The starting design was an antibody Fv set against an alcohol dehydrogenase from a Nitrososphaerota archaeon. Its heavy chain lay mainly over the target's loops, and its light chain reached lysine-bearing helices. Every structure and binding outcome here was computed, with none measured. Residues are numbered sequentially along each chain.

Target sequence, possibly a single domain: MERRLRNKIFEGKNCLITGATGGLGKQIAIELAQAGCNLFLTGRDNKKLELLKKELKIKNQEIEIFYKSADLRKNEDVNDLIDMVHKKNSTIDILINCAGNFPVNPLSESRM

Starting design: VH: QVQLQESGPGLVAPSQSLSITCTVSGFSLTSYGVNWVRQPPGKGLEWLGMINRYGDAAYNSALKSRLSISKDNSKSQVFLKMNSLHTDDTARYYCARKTSSGLGYWGQGTTVTVSS VL: DIVLTQSPASLSASVGETVTITCRASGNIDDELAWYQQKQGKSPQLLVYYGDQLLDGVPSRFSGSGSGTQYSLKINSLQPDDFGSYYCQHVYDTPYTFGGGTKLEIK

Predicted complex (target, then binder):
Amino acid sequence: MERRLRNKIFEGKNCLITGATGGLGKQIAIELAQAGCNLFLTGRDNKKLELLKKELKIKNQEIEIFYKSADLRKNEDVNDLIDMVHKKNSTIDILINCAGNFPVNPLSESRM
Amino acid sequence: QVQLQESGPGLVAPSQSLSITCTVSGFSLTSYGVNWVRQPPGKGLEWLGMINRYGDAAYNSALKSRLSISKDNSKSQVFLKMNSLHTDDTARYYCARKTSSGLGYWGQGTTVTVSS
Amino acid sequence: DIVLTQSPASLSASVGETVTITCRASGNIDDELAWYQQKQGKSPQLLVYYGDQLLDGVPSRFSGSGSGTQYSLKINSLQPDDFGSYYCQHVYDTPYTFGGGTKLEIK
């Protein structure tokens, strides 16, 4: 019952995780994947992001997983991330900021 | 258990409109989108369109002037409407739910014949 | 719109043979390519997603490969149950177009 209720709350939600390749970010991504969230992953290391996506598919094959490497201090990289989210899906339902410096306002203003 | 089931008119005259209902169970339309695909007899698969969990629809470019996709989340139903039918619109029509970059769950399809 | 060119359109092979079907995209699809099997009179069934990921329950003699604009489905050691039609599809941007299909027939 508790697992089914948790899965209903998160199932189908779109989650953006910053710092996704860090220890905390990765653990949160695993939990959200198992709960049925679609994941948008970002971090600085593109190869680590690619490996993380493959690992998460083992955890849940029914979710969508996207990634883009980004330096969140650069406006251009933040805009590119927003563009990816737009192209794949129009809304982020949950933001998990494990990087600590992600500017949240551009996402809320774009109705992402 | 994820299931999709199409229900359509069977036979429709040319120039009339087609309406097909996809009834879903085992998931919520507020969490997942639904795609429409058709297959004329002896031919390949043709993507018609989709509606996402927010109610935004996208359509096959060649057919979009004749297509409308809508849904009723509370009834777990997705609707396909096609206007101005031709005999070339004779096909088996499927609804499907997208998973991990593919259409993982399909209905059995419903055959629509467009004939005088 | 991204066009998928699938080849061959038809293919005859014997049980035990290995076959390869190809799908070429007219633009980048970022590995968002799926492969389907359709047996006569049945709904399509997803085999491969993300270009190379095999759906649970699909026999390991099926494998997907490719990147960018070039993708392949390989079937090792054909079994009688493998004959039917195969389709590729991209889900990168709408419209989510299909390839033209490949009929795989018993020689």
């Amino acid at each position: 019952m508790e697992r089914r209720l948790r899965n209903k709350i998160f199932e189908g939600k779109n989650c953006l995780i910053t710092g996704a390749t860090g220890g905390l970010g990765k653990q949160i991504a695993i939990e959200l994947a198992q709960a049925g969230c679609n994941l948008f992953l970002t971090g600085r290391d593109n190869k680590k992001l690619e490996l993380l996506k493959k690992e998460l598919k083992i955890k849940n094959q029914e979710i969508e997983i996207f990634y883009k490497s980004a330096d969140l201090r650069k406006n251009e990289d933040v805009n590119d991330l927003i563009d990816m989210v737009h192209k794949k899906n129009s809304t982020i339902d949950i933001l998990i900021n494990c990087a600590g410096n992600f500017p949240v306002n551009p996402l809320s203003e774009s109705r992402m | 258990q994820v299931q999709l089931q199409e229900s359509g008119p069977g036979l429709v005259a040319p120039s009339q409109s087609l309406s097909i209902t996809c009834t879903v169970s085992g998931f919520s339309l507020t969490s997942y989108g639904v795609n429409w695909v058709r297959q004329p007899p002896g031919k390949g698969l043709e993507w018609l369109g989709m509606i996402n969990r927010y109610g935004d629809a996208a359509y096959n470019s060649a057919l979009k002037s004749r297509l409308s996709i809508s849904k009723d989340n509370s009834k777990s139903q997705v609707f396909l409407k096609m206007n101005s039918l031709h005999t070339d619109d004779t096909a088996r029509y499927y609804c499907a739910r997208k998973t991990s970059s593919g259409l993982g769950y399909w209905g059995q399809g419903t055959t629509v014949t467009v004939s005088s | 719109d991204i066009v998928l060119t699938q080849s061959p359109a038809s293919l005859s092979a014997s049980v035990g043979e290995t076959v390869t079907i190809t799908c070429r995209a007219s633009g980048n699809i970022d590995d968002e390519l799926a492969w389907y099997q359709q047996k006569q009179g049945k709904s399509p069934q997803l085999l491969v997603y993300y270009g190379d990921q095999l759906l649970d329950g699909v026999p390991s003699r099926f494998s997907g490969s490719g990147s960018g604009t070039q993708y392949s489905l390989k079937i090792n050691s054909l079994q009688p149950d493998d004959f039917g039609s195969y389709y590729c599809q991209h889900v990168y941007d709408t419209p989510y177009t299909f390839g033209g299909g490949t009929k795989l027939e018993i020689k």

Heavy CDR-H1 met target Glu11, CDR-H2 met Gly12, Thr91 and Asp93, and CDR-H3 ran along Gln61 to Glu64, where heavy Arg97 and Lys98 formed salt bridges with Glu62 and Glu64. Light CDR-L2 lay against target Lys53, Lys57 and Gln61, while CDR-L1 and CDR-L3 reached Lys88 and Lys87. This design served as the parent until a better-ranked candidate replaced it.

The first candidate combined heavy Y105F with light E32D. Heavy Tyr105 (CDR-H3) had packed against and hydrogen-bonded to target Glu62, and light Glu32 (CDR-L1) had formed a salt bridge with target Lys88. Predicted binding was reduced, and the parent stood. The candidate could not be placed reliably, so the missing hydroxyl and the shorter acid were both possible causes.

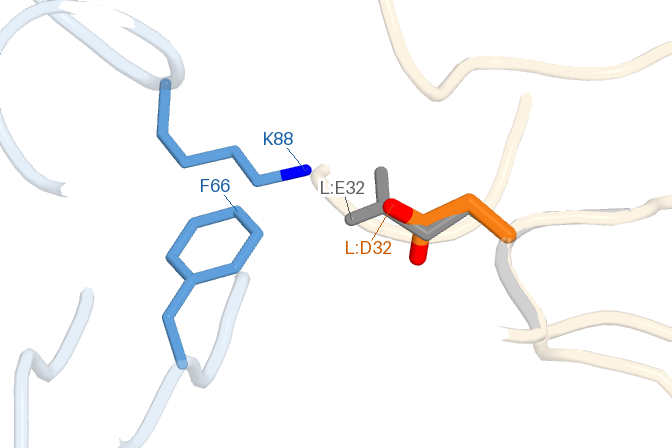
Light E32D near target Phe66 and Lys88, overlaid on the parent's pose, with the old side chain gray, the new one orange and target residues blue. Each close-up shows one of several predicted models, with close polar atoms joined by dashes; the text goes by what most predictions agree on, which may be fewer bonds.

Heavy D56N replaced a CDR-H2 aspartate that had no stable target contact. The modelled interaction became stronger, and the substitution was carried forward. Asn56 only grazed target Asn89, but heavy Tyr54 gained hydrogen bonds to Asn14 and the Thr91 backbone and packed against Ser90. Some contacts lapsed, including the light Glu32 salt bridge. Removing a charge may have let CDR-H2 settle against the target loop.

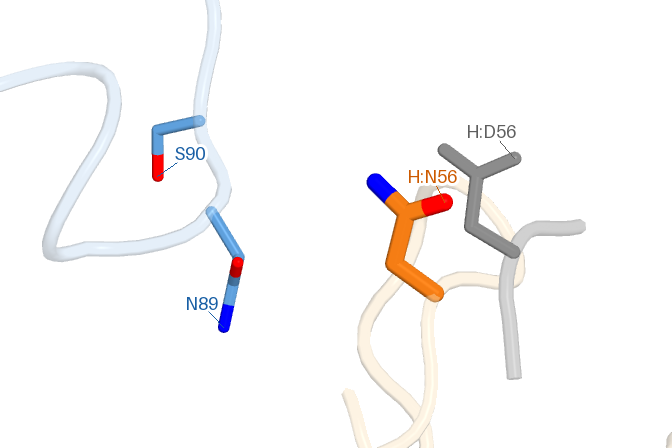
Heavy D56N beside target Asn89 and Ser90.

Light Y50T removed a CDR-L2 ring that rested on target Lys53, Lys54 and Lys57. Predicted affinity decreased sharply, and the parent was kept. No dependable pose emerged. An aromatic face suits the long hydrocarbon stems of lysines, and threonine was probably too small to cover them.

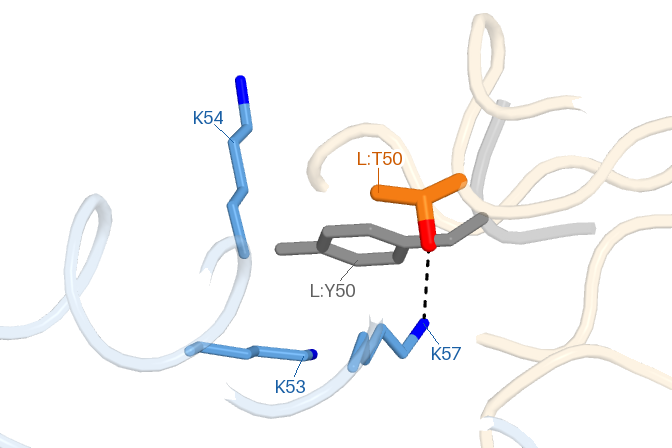
Light Y50T with target Lys53, Lys54 and Lys57.

Light Q53N shortened a CDR-L2 glutamine that packed against target Ile58. This candidate ranked far worse and was discarded. Its placement was also uncertain. Because the amide was preserved, lost reach was a plausible cause, although one packing contact hardly explained so large an effect.

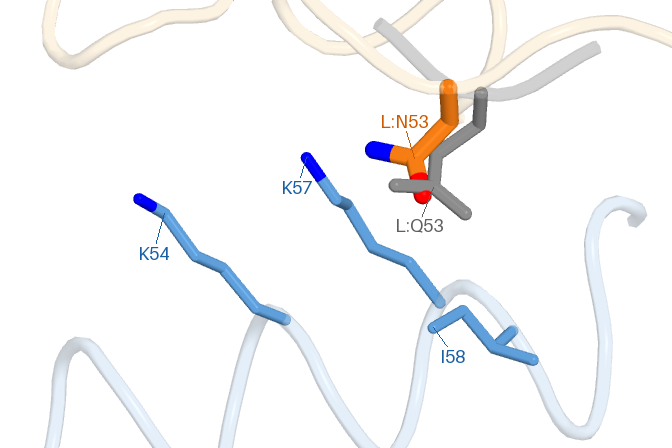
Light Q53N with target Lys54, Lys57 and Ile58.

Heavy R53K, heavy S100G and light T94V were introduced together. Heavy Arg53 (CDR-H2) had bonded to the target Gly12 backbone and paired with Asp93. Heavy Ser100 (CDR-H3) had hydrogen-bonded to target Lys57 and the backbones of Gln61 and Ile63, while light Thr94 (CDR-L3) had no lasting contact. Predicted binding improved, making this the parent. Heavy Lys53 kept the Gly12 bond and traded Asp93 for Asn14, heavy Gly100 bonded backbone to backbone with Gln61 and Glu62, and light Val94 remained free. The light Glu32 salt bridge returned. Glycine may have eased close backbone pairing, but its contribution was not isolated.

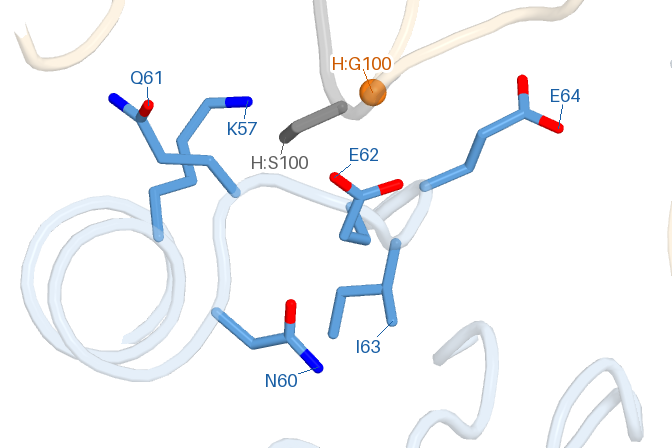
Heavy S100G with target Lys57 and the stretch from Asn60 to Glu64.

Heavy Y32W was paired with light E32F. The CDR-H1 tyrosine had packed against and hydrogen-bonded to target Glu11, and the light glutamate had paired with Lys88. The pair was predicted to impair binding and was dropped. Tryptophan lay against target Glu62 and phenylalanine against Phe66, while light Tyr92 lost hold of Lys87. The new packing apparently did not repay the lost polar contacts.

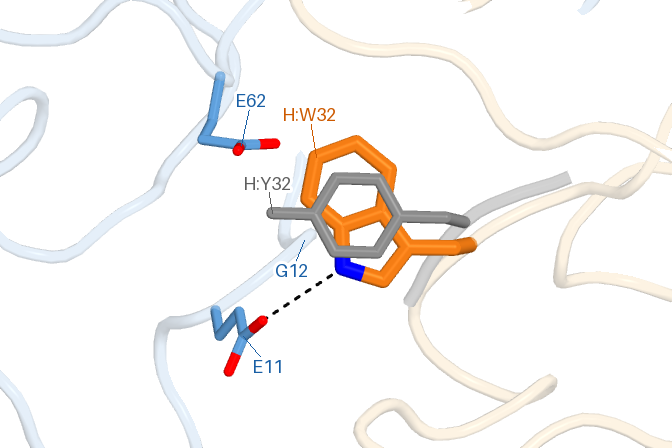
Heavy Y32W with target Glu11, Gly12 and Glu62.

Heavy T99G removed a CDR-H3 side chain that only brushed target Gln61 and Glu62. The modelled interaction weakened, so threonine stayed. Gly99 made little contact, heavy Gly100 lost its backbone bond to Gln61, and heavy Tyr105 stopped packing against Glu62. The branched threonine may have held the loop in shape for its neighbours.

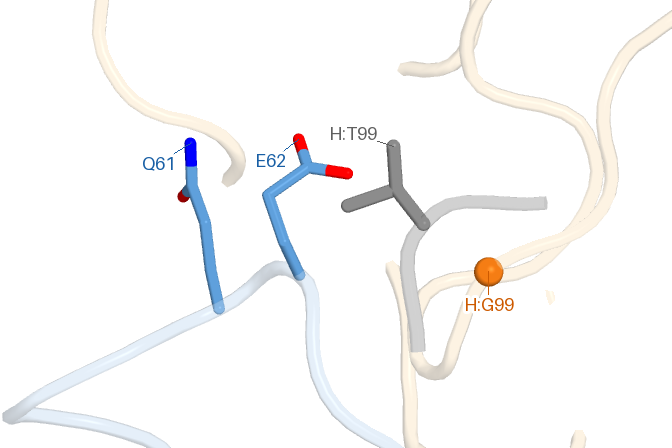
Heavy T99G beside target Gln61 and Glu62.

Heavy Y105E replaced the tyrosine that packed against and bonded to target Glu62. Predicted binding was greatly reduced, and the parent was retained. The new carboxylate sat close to that of Glu62, and hydrogen bonds to target Glu11 and Gln61 were lost elsewhere. Charge repulsion probably compounded the loss of the ring and hydroxyl.

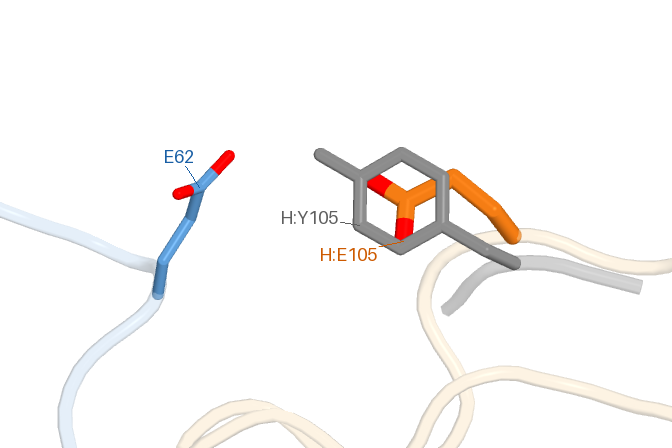
Heavy Y105E next to target Glu62.

Another candidate joined heavy G100V to light Y50K. The glycine had paired with the backbone of target Gln61 and Glu62, and the tyrosine had lain on Lys53 and Lys57 while bonding to the Ile65 backbone. It ranked far worse and was set aside. Its pose was unresolved. Valine could have crowded the backbone pairing, and lysine could have been repelled by the target's lysines. Either might have sufficed, though light Y50T had already suggested that the ring mattered.

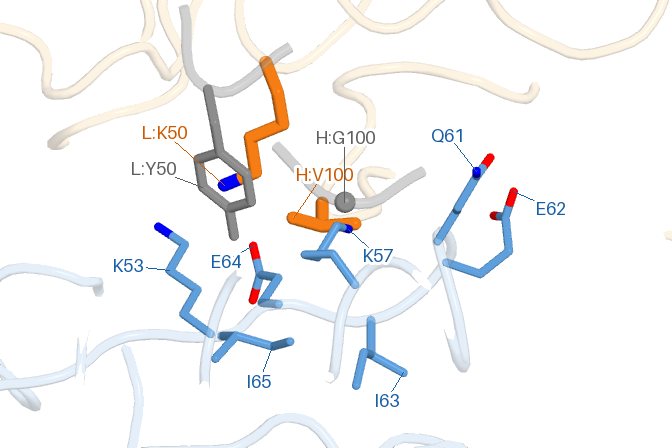
Heavy G100V and light Y50K with target Lys53, Lys57 and Gln61 to Ile65.

Heavy N52Y, light E32D and light L55N came next. Heavy Asn52 (CDR-H2) and light Leu55 (CDR-L2) had made only glancing contact with target Asn89 and Gln61, respectively, and light Glu32 had paired with Lys88. Predicted affinity decreased, leaving the parent in place. The pose shifted: heavy Tyr52 packed against Asn89, light Asp32 paired with target Lys53 and Lys57, and light Asn55 stayed marginal. Heavy-chain contacts with Glu11 and Glu62 were lost, and light Asp30 approached the like-charged target Glu50. These costs seemingly outweighed the new salt bridges.

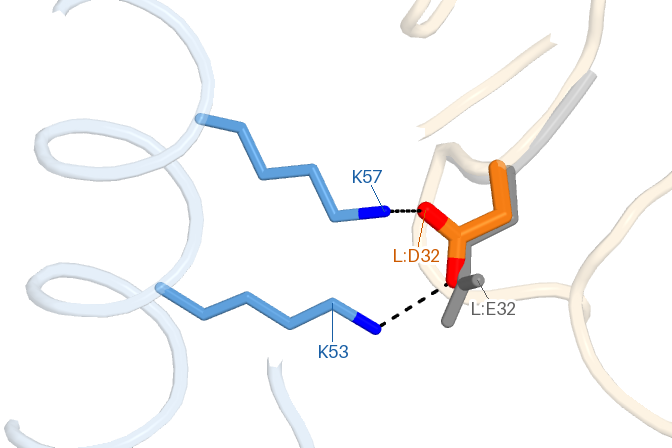
Light E32D with target Lys53 and Lys57, the parent overlaid on the candidate's pose.

Light V91S and D93E altered CDR-L3, where the valine skimmed target Lys88 and the aspartate by now had no stable contact. Together they were predicted to improve binding, and both were carried forward. Ser91 remained peripheral, whereas Glu93 packed against target Lys87 as light Tyr92 released it. Heavy Met50 gained packing against target Asn89, and heavy Tyr54 against Thr91 and Asp93. Glutamate's extra reach may have helped, but the substitutions were not tested separately.

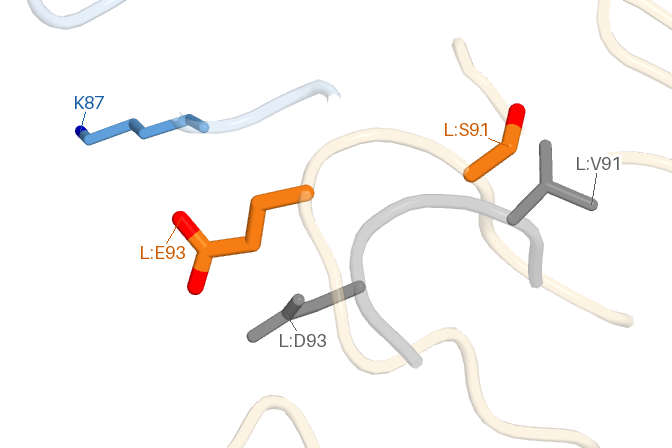
Light D93E and V91S with target Lys87.

Heavy S31E was combined with light D30Y and E93R. Heavy Ser31 (CDR-H1) had lightly touched target Glu11 and Gly12, light Asp30 (CDR-L1) had grazed target Lys53, and light Glu93 had rested on Lys87. The modelled interaction became much weaker, and none was kept. Heavy Glu31 lay near the acidic Glu11, light Tyr30 found no stable partner, and light Arg93 still packed against Lys87. Bringing like charges together in both chains was a likely, though unproven, cause.

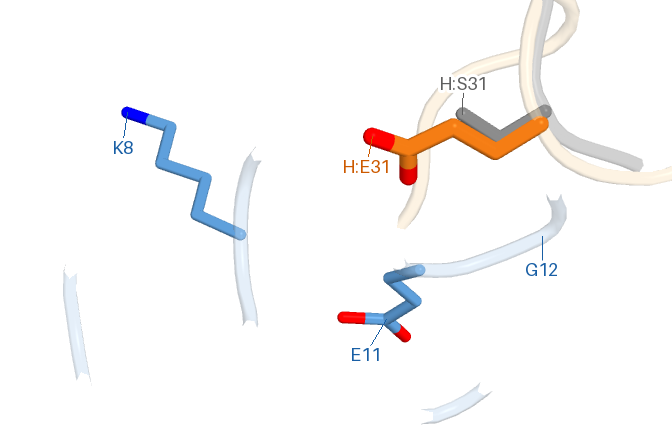
Heavy S31E with target Lys8, Glu11 and Gly12.

Heavy Y54D replaced a CDR-H2 tyrosine that packed against and hydrogen-bonded to target Thr91 and Asp93. Predicted affinity increased, and this candidate became the parent. Heavy Asp54 kept a bond to Thr91 but sat near the like-charged Asp93, and hydrogen bonds to target Gly12 and Gln61 lapsed elsewhere. The contacts did not explain the gain; a smaller residue may simply have fitted better.

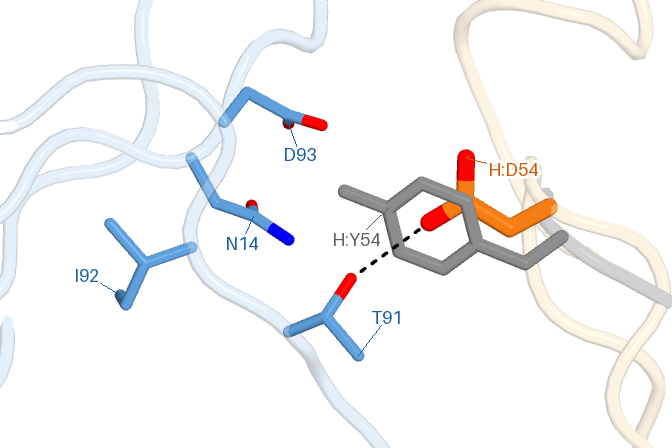
Heavy Y54D with target Asn14, Thr91, Ile92 and Asp93.

Heavy D54N neutralized that aspartate, which bonded to target Thr91 and lay close to Asp93. Predicted binding was essentially unchanged, so aspartate remained. Asparagine preserved the Thr91 bond without the like-charge pairing, suggesting that a short polar side chain mattered more here than charge.

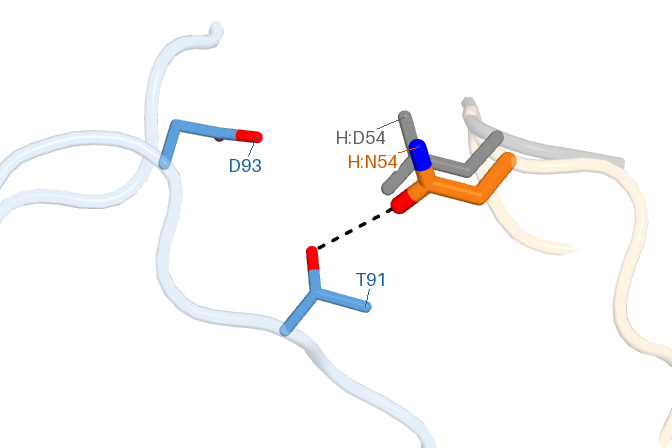
Heavy D54N with target Thr91 and Asp93.

Heavy K53L was made with light Y49S and L54S. The lysine had packed against target Gly12 and again formed a salt bridge with Asp93, while light Tyr49 (framework) and Leu54 (CDR-L2) had only brushed Gln61. The candidate ranked worse and was not adopted. Heavy Leu53 made faint contacts, light Ser49 had no stable contact, and light Ser54 stayed marginal, although light Gln53 gained a bond to the target Lys57 backbone. The lost salt bridge was the most evident cost, but the serines may have contributed.

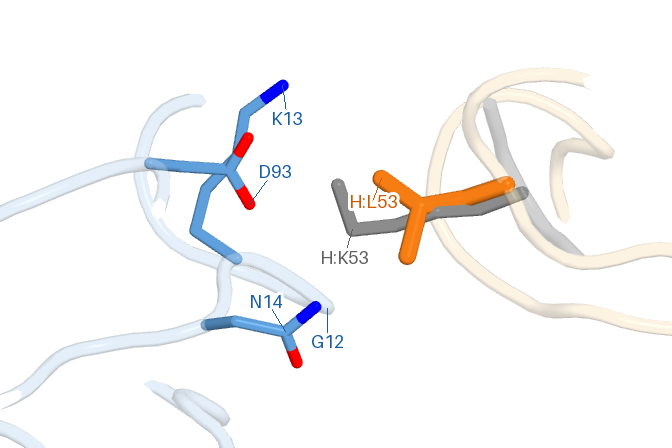
Heavy K53L with target Gly12, Lys13, Asn14 and Asp93.

The best design overall was the heavy Y54D candidate, carrying heavy R53K, Y54D, D56N and S100G and light V91S, D93E and T94V. It ranked far better than the starting design, and its interface was predicted with confidence.

Final design: VH: QVQLQESGPGLVAPSQSLSITCTVSGFSLTSYGVNWVRQPPGKGLEWLGMINKDGNAAYNSALKSRLSISKDNSKSQVFLKMNSLHTDDTARYYCARKTGSGLGYWGQGTTVTVSS VL: DIVLTQSPASLSASVGETVTITCRASGNIDDELAWYQQKQGKSPQLLVYYGDQLLDGVPSRFSGSGSGTQYSLKINSLQPDDFGSYYCQHSYEVPYTFGGGTKLEIK

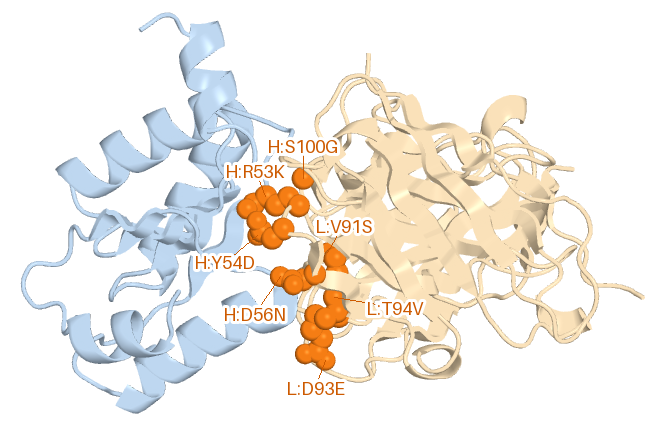
The final complex, with the target pale blue, the binder pale orange and side chains differing from the start as orange spheres.

The predictions favored a binder that met the target's acidic loops and basic helices with different chemistry. Around target Gln61 to Glu64, they favored basic residues at heavy 97 and 98, threonine at 99 and tyrosine at 105, with backbone pairing through Gly100. Heavy Ser31 and Tyr32 supplied hydrogen bonds to Glu11. Along target Asn89 to Asp93, the preferred CDR-H2 had a basic residue at heavy 53, a short polar one at 54 and a neutral amide at 56. On the helices, the predictions favored an aromatic ring at light 50 and the full length of glutamine at light 53, both against target Lys57, while light Glu32 and Glu93 reached Lys88 and Lys87. They disfavored shrinking light 50 or 53, stripping the side chain from heavy 99 and placing an acid beside target Glu62. Less certainly, because the substitutions came in groups, they also disfavored an acid beside Glu11, bulk at heavy 100, replacing light Glu32 and pointing positive charges at the target's lysines.